Q: The target is profilin from Caulochytrium protostelioides: MNDLLNEGLLATKNIRHAAIVRRKDGAVKVMSPGNPFASKDFKMIEETFALADKTTPPTCGEPGFRFNDSKYTLVRCDDESIYAKNGKAGVVVTKTPQFYVAATYTTSMHASIAVEAVEKLSDYLRTKAAKSGS

The starting nanobody, numbered sequentially like the target, is: QVQLVESGGGLVQAGGSLRLSCAASGYTSGINWMGWYRQAPGKERELVAGIKTLGSSIYYADSVKGRFTISRDNAKNTVYLQMNSLKPEDTAVYYCAAMLYADLEKLYWGQGTQVTVSS

A model of the two together, with the target as the first chain:
């Protein structure tokens, strides 16, 4: 788990903070050093995915997305992903059967690299769950 | 620049089937999402079906659920729309669309392919 976060996300140099969180209970399986991820962030993720099930295509602006003590505007969301931005900075959260993968990126980072890296890691986790007889 | 090439449109009788294809090329950022819109004469363009390139998120408009199936071949950066039990109301120009990771607020469009369902 720790190697996945380091090699898949932090090694891109385009992610400020990352966490892999168990959906069942919000337990943090691994996170970047100094990540301020807290229970309120887990609640925000859960509430936002609940709204995404009711709106398609995803809406922008309301409600906001508060994460890691910062406020973002939702750009898009669907049943598997949340994309939120504050200028060039942003947050991506992906959902797998067992985990959320969440990451932030700063204005000096490339959002496309960060977002794609998170999506690839989650797709890997979905593949591993299927092979283990999920 | 992203190029989207549609194929598979044509004329078919009601109750028949068609399969649309859309191949993407020329992208510098990865493709996040691909989908199909349609526009009938005098109507607004509407999203018919969409699929994420990573994961399993799929969308269908209510009017096509159970009749249309979207699928993807990531090795070819191609999406397909299998359209079964076609009705005259499905007559439209069908447009392939894509979103890149570089800009999740912008759609790139193909040129469209005509689908005509005769009664």
């Amino acid at each position: 788990m720790n190697d996945l976060l380091n090699e898949g996300l932090l090694a891109t140099k385009n992610i400020r903070h990352a966490a892999i969180v168990r959906r069942k209970d919000g337990a943090v399986k691994v996170m970047s050093p100094g990540n301020p991820f807290a229970s309120k962030d887990f609640k925000m993720i859960e509430e936002t995915f609940a709204l995404a099930d009711k709106t398609t295509p995803p809406t922008c602006g309301e409600p906001g997305f508060r994460f890691n003590d910062s406020k973002y505007t939702l750009v898009r969301c669907d049943d598997e992903s949340i994309y939120a931005k504050n200028g060039k900075a942003g947050v991506v959260v992906t959902k797998t059967p067992q985990f959320y993968v969440a990451a932030t990126y700063t204005t000096s980072m490339h959002a496309s690299i960060a977002v794609e890296a998170v999506e690839k890691l989650s797709d890997y986790l979905r593949t591993k769950a299927a092979k283990s007889g999920s | 620049q992203v190029q989207l090439v549609e194929s598979g449109g044509g004329l078919v009788q009601a109750g028949g089937s068609l399969r649309l294809s859309c191949a993407a090329s020329g992208y510098t950022s990865g493709i996040n999402w691909m989908g199909w819109y349609r526009q009938a004469p005098g109507k607004e363009r509407e999203l018919v079906a969409g699929i994420k390139t990573l994961g399993s998120s799929i969308y269908y408009a209510d009017s096509v659920k159970g009749r249309f199936t979207i699928s993807r071949d990531n090795a070819k950066n191609t999406v397909y729309l299998q359209m079964n039990s076609l009705k005259p109301e499905d007559t439209a120009v069908y447009y392939c669309a894509a979103m890149l990771y570089a800009d999740l607020e912008k759609l790139y469009w193909g040129q469209g392919t005509q689908v005509t369902v005769s009664s």

A: Every structure and binding outcome here comes from computation, not from experiment.

Q: What do S29N, Y101R and A102G do to the binder?

A: They bring a predicted loss. In CDR3, Y101 lies against the target's helical S112, V115, E116 and E119, while arginine keeps only V115 and E116. Binder positions 29 and 102 make little contact either way, so losing the ring is the likeliest cause.

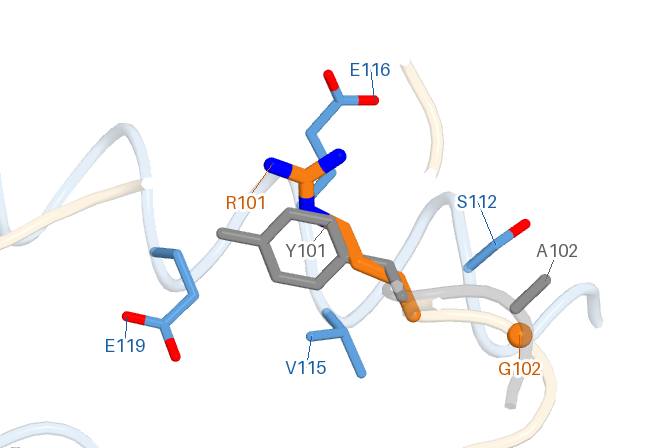
Y101R and A102G are shown by target S112, V115, E116 and E119, with old side chains gray, new ones orange and target residues blue. In every panel, a dashed line is a polar contact in that particular model; some don't hold up in repeat predictions, and the text doesn't count them.

Q: And Y101T alone?

A: It underperforms the starting design in silico. Threonine reaches target S112 and V115 but not E116 or E119, suggesting that it is too short to cover this helix.

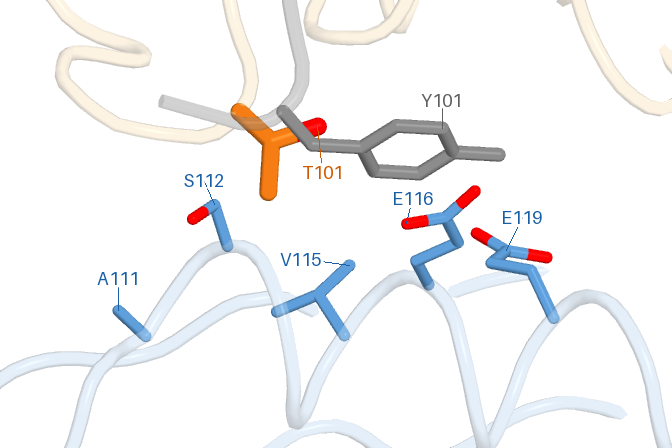
Y101T is shown by target S112, V115, E116 and E119.

Q: What about G55R with L104M?

A: This variant is expected to be a weaker binder. In CDR2, R55 trades glycine's backbone hydrogen bond to target D123 for a salt bridge with E80, but sits near the target's positive R126. Binder S56 and S57 also lose hydrogen bonds. These costs may outweigh M104's new contacts with target R76 and V115.

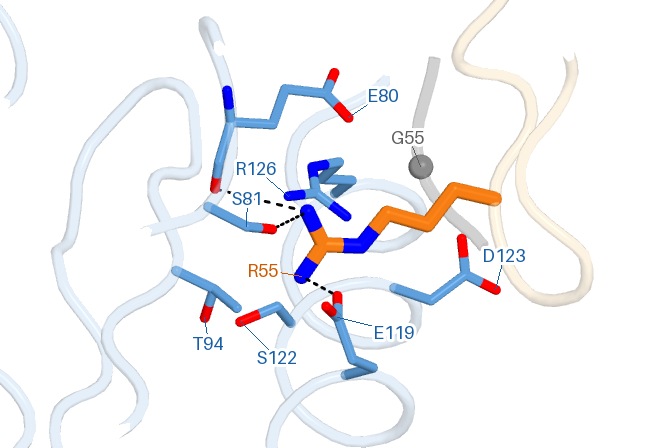
G55R is shown by target E80, D123 and R126.

Q: How do G30S, L54Y and Y59F fare?

A: They give a predicted gain, making this the best design so far. Y54 keeps leucine's contacts with target E119, K120 and D123, and both it and CDR1's S30 hydrogen-bond to target E116. F59 loses steady contact with target T56. Offering hydroxyls to a glutamate plausibly helps, though no mutation is isolated.

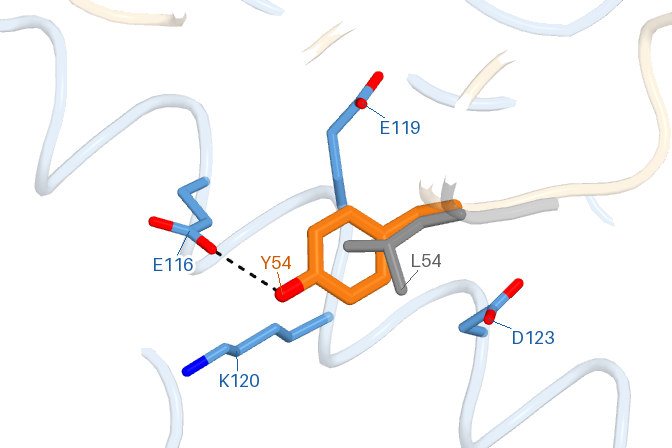
L54Y is shown by target E116, E119, K120 and D123.

Q: What follows from Y54I and Y101L?

A: A large predicted loss follows. The binder's two tyrosines hydrogen-bond to target E116 and E119, which their aliphatic replacements cannot do. Both cover less of the helix, and binder S30 and N32 lose hydrogen bonds too.

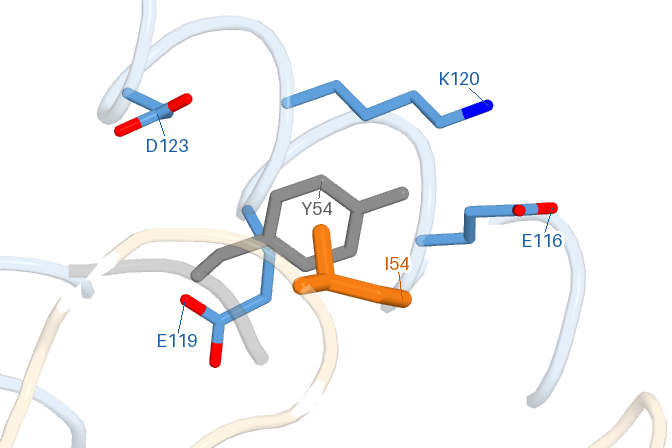
Y54I is shown by target E116, E119, K120 and D123.

Q: And K52R with Y101F?

A: The pair outperforms the best design so far in silico and is carried forward. R52 keeps lysine's salt bridges to target D78 and E119 and adds E80, despite lying near target R76 and R126. F101 covers the same helix residues as tyrosine, without the hydrogen bond to E119. Arginine's broad charged group may suit this acidic cluster, but either mutation could be responsible.

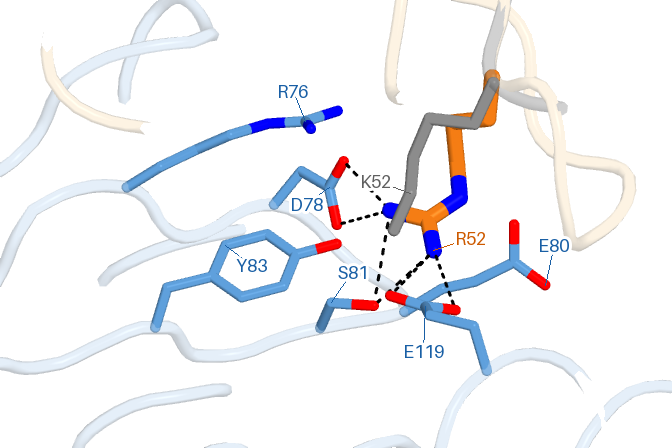
K52R is shown by target D78, E80, S81 and E119.

Q: What does N32Y do?

A: It is predicted to bind more weakly. In CDR1, N32 hydrogen-bonds to R76 and Y83 on the target's strands. Tyrosine rests against them and bonds to target D78 instead, apparently a poor exchange.

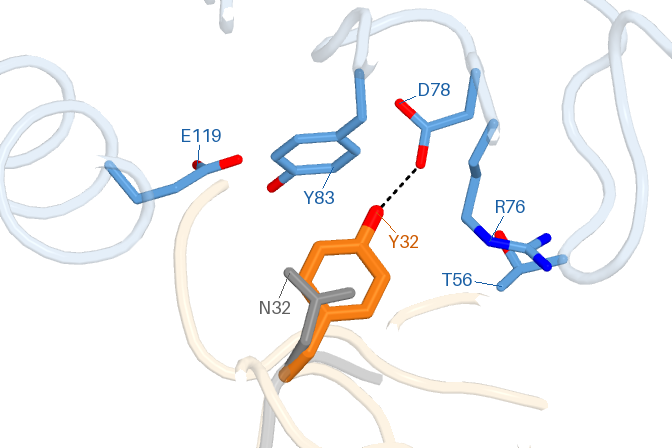
N32Y is shown by target R76, D78 and Y83.

Q: How about R52K, F59Y and M99E?

A: Together they underperform in silico. E99 turns methionine's contact with target R76 into a salt bridge, and Y59 meets target T55. However, K52 lacks arginine's bridges to target E80 and E119, which may cost more.

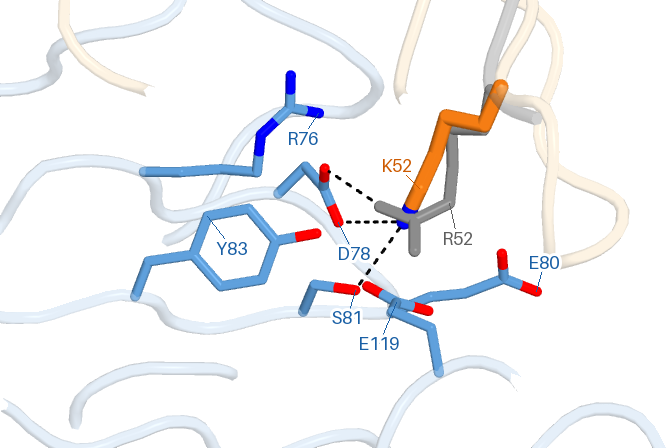
R52K is shown by target D78, E80 and E119.

Q: And M99I?

A: It is predicted to bind more tightly and becomes the best design so far. This CDR3 isoleucine stays against target R76 and also reaches the target's loop residue P58. Binder R52 no longer sits close to R76, so either fit or reduced repulsion could contribute.

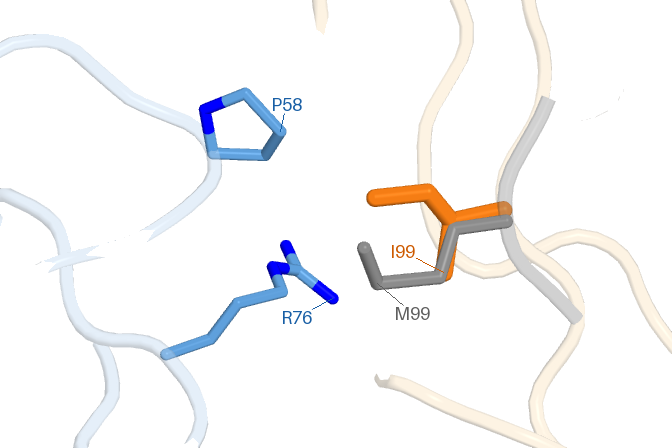
M99I is shown by target P58 and R76.

Q: What happens with G55N, S57H and E105V?

A: The variant is expected to be a much weaker binder. N55 bonds to target E80 instead of D123, and H57 to target D79 instead of E80, while binder R52 and S56 lose their hold on E80. V105 still touches target V75 but gives up glutamate's salt bridge to K85. Any of these losses may matter.

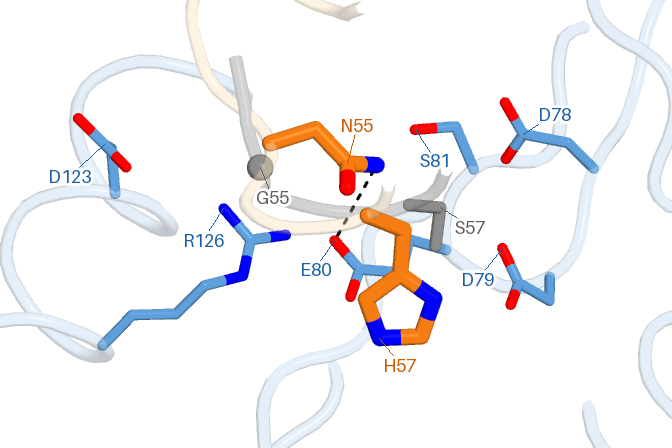
S57H and G55N are shown by target D79, E80 and D123.

Q: What about I99R?

A: Predicted binding is about unchanged, so I99 stays. Arginine loses target P58 and lies against the like-charged R76, while binder L104 gains a backbone hydrogen bond to R76. The contacts do not clearly explain the tie, but touching P58 appears dispensable.

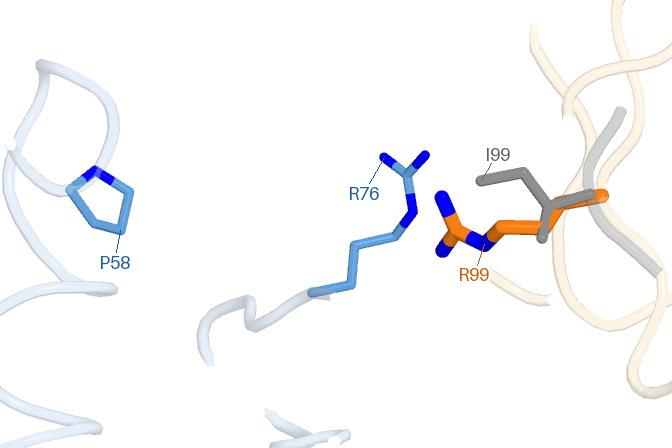
I99R is shown by target P58 and R76.

Q: How do G55K, S56I and F59I compare?

A: They underperform by a wide margin in silico. The backbone hydrogen bonds from binder 55 and 56 to target D123 and E80 vanish, as does R52's bridge to E80. I56 leans on target E80 and R126, but I59 loses the ring's contacts with T56 and P57. The larger side chains at 55 and 56 may distort the CDR2 turn.

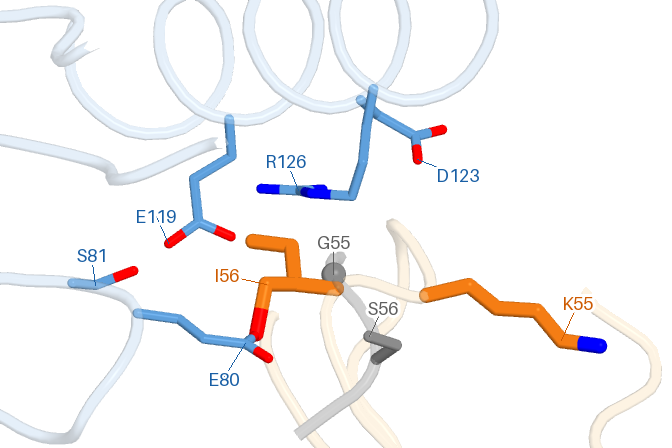
G55K and S56I are shown by target E80, D123 and R126.

Q: And G55P with S56V?

A: The result is a predicted loss. Proline touches target E80 and R126 but lacks glycine's bond to D123, and V56 makes no lasting contact. Binder R52, V56 and S57 are all left without polar links to E80, which suggests a shifted turn.

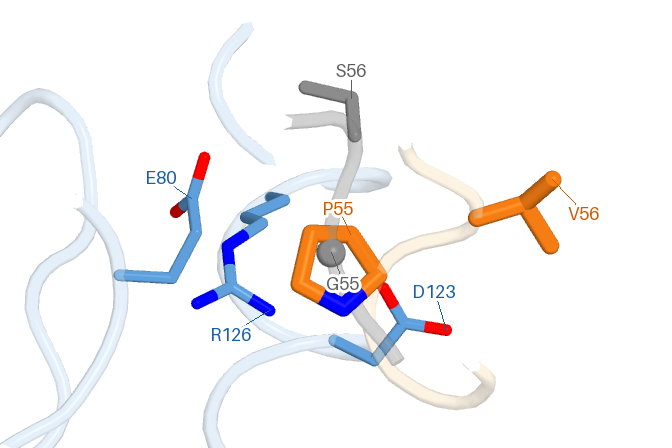
G55P and S56V are shown by target E80, D123 and R126.

Q: What does F101Y do by itself?

A: It is predicted to bind more weakly. Both rings cover target S112, V115, E116 and E119, so the contacts leave the difference unexplained. The variant does isolate a preference for phenylalanine in this design.

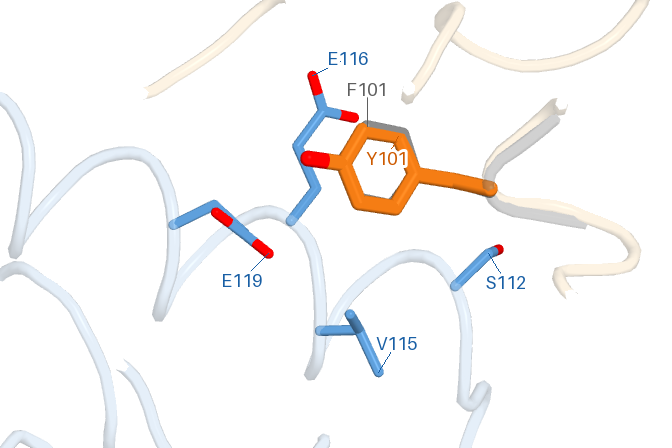
F101Y is shown by target S112, V115, E116 and E119.

Q: What comes of Y54R, S57D and F101W?

A: They bring a large predicted loss. The complex cannot be modelled reliably, so the new contacts are unknown. Binder Y54 and F101 normally line the target helix, and S57 bonds to target E80, which an aspartate might repel.

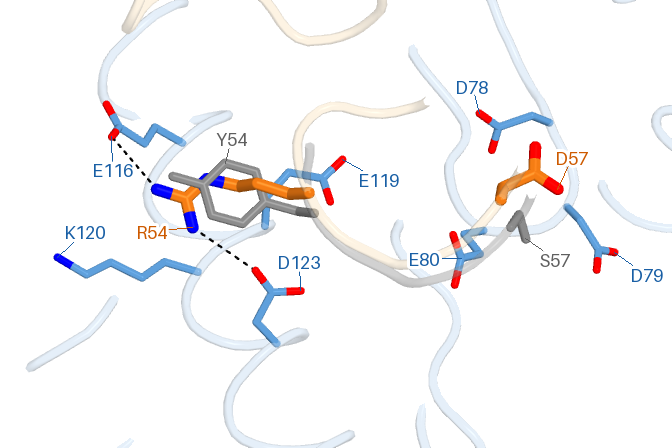
Y54R and S57D are shown with target E80, E116, E119 and D123.

Q: And S30Y with F101W?

A: This pair is predicted to bind far more weakly. Y30 hydrogen-bonds to target E119 in place of E116, while W101 leaves both glutamates for target Y83 and A111. Two enlarged side chains may be competing for one stretch of helix.

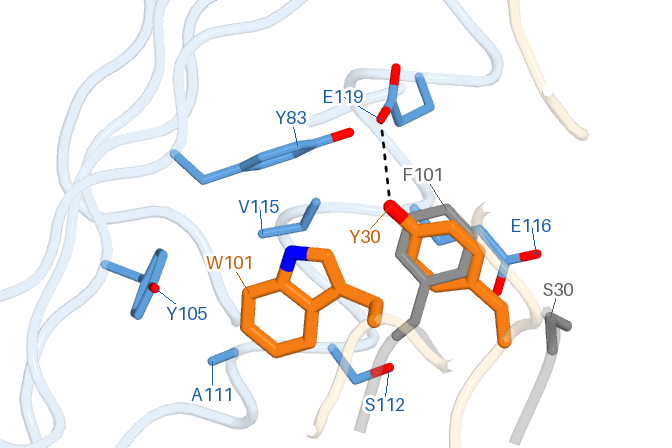
F101W and S30Y are shown by target Y83, A111, V115, E116 and E119.

Q: How about Y54H, F59Y and L104W?

A: The variant underperforms heavily in silico. H54 bonds to target D123 but loses E116, and Y59 keeps target T56 but loses P57. W104 adds target A111 and S112 to leucine's Y83 and V115. Losing E116 may matter, although the effects cannot be separated.

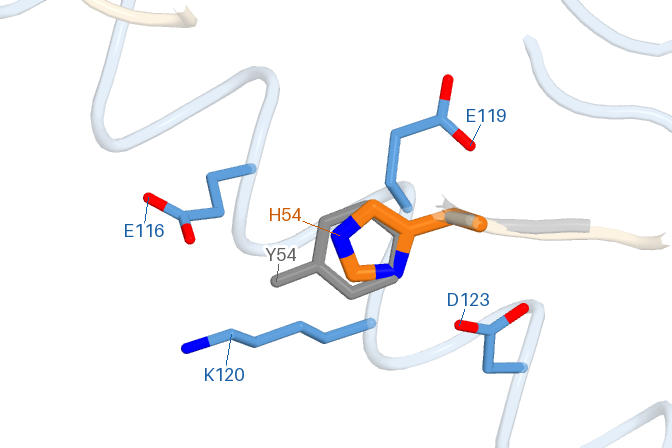
Y54H is shown by target E116, E119, K120 and D123.

Q: And A102T?

A: It performs about the same in silico, so A102 stays. Either side chain only grazes target S112. Binder S30 loses its hydrogen bond to target E116 without evident cost.

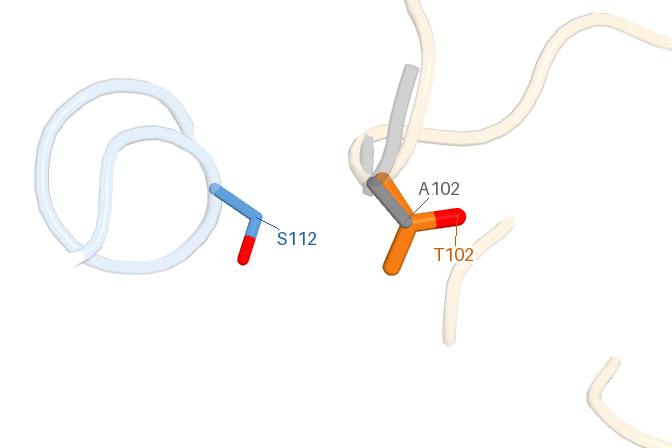
A102T is shown by target S112.

Q: Which design is best overall?

A: The one carrying G30S, K52R, L54Y, Y59F, M99I and Y101F has a confidently modelled interface and is expected to be a much stronger binder than the start: QVQLVESGGGLVQAGGSLRLSCAASGYTSSINWMGWYRQAPGKERELVAGIRTYGSSIFYADSVKGRFTISRDNAKNTVYLQMNSLKPEDTAVYYCAAILFADLEKLYWGQGTQVTVSS

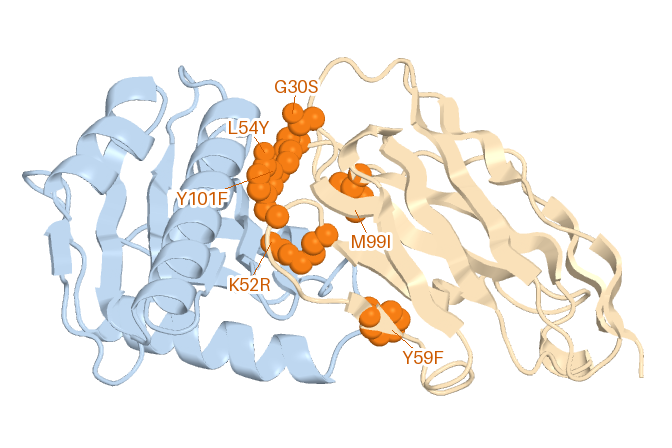
The final complex is shown with the target pale blue, the binder pale orange and side chains that differ from the start as orange spheres.

Q: What does this target want from a binder?

A: The predictions favor aromatic rings along the target helix from S112 to D123: tyrosine at binder 54, bonding to target E116, and phenylalanine at 101. They favor a design with R52 amid target D78, E80 and E119, beside a compact G55, S56, S57 turn whose backbone bonds to target D123 and E80.

Against the target's strands, asparagine is preferred to tyrosine at binder 32, and isoleucine to methionine at 99, where arginine does about as well. Binder S30, F59, L104 and E105 add contacts, though none is tested alone.

The predictions argue against non-aromatic residues at binder 101. On evidence from combined mutations only, they also disfavor enlarging the turn, replacing Y54, or placing tryptophan at 101 or 104.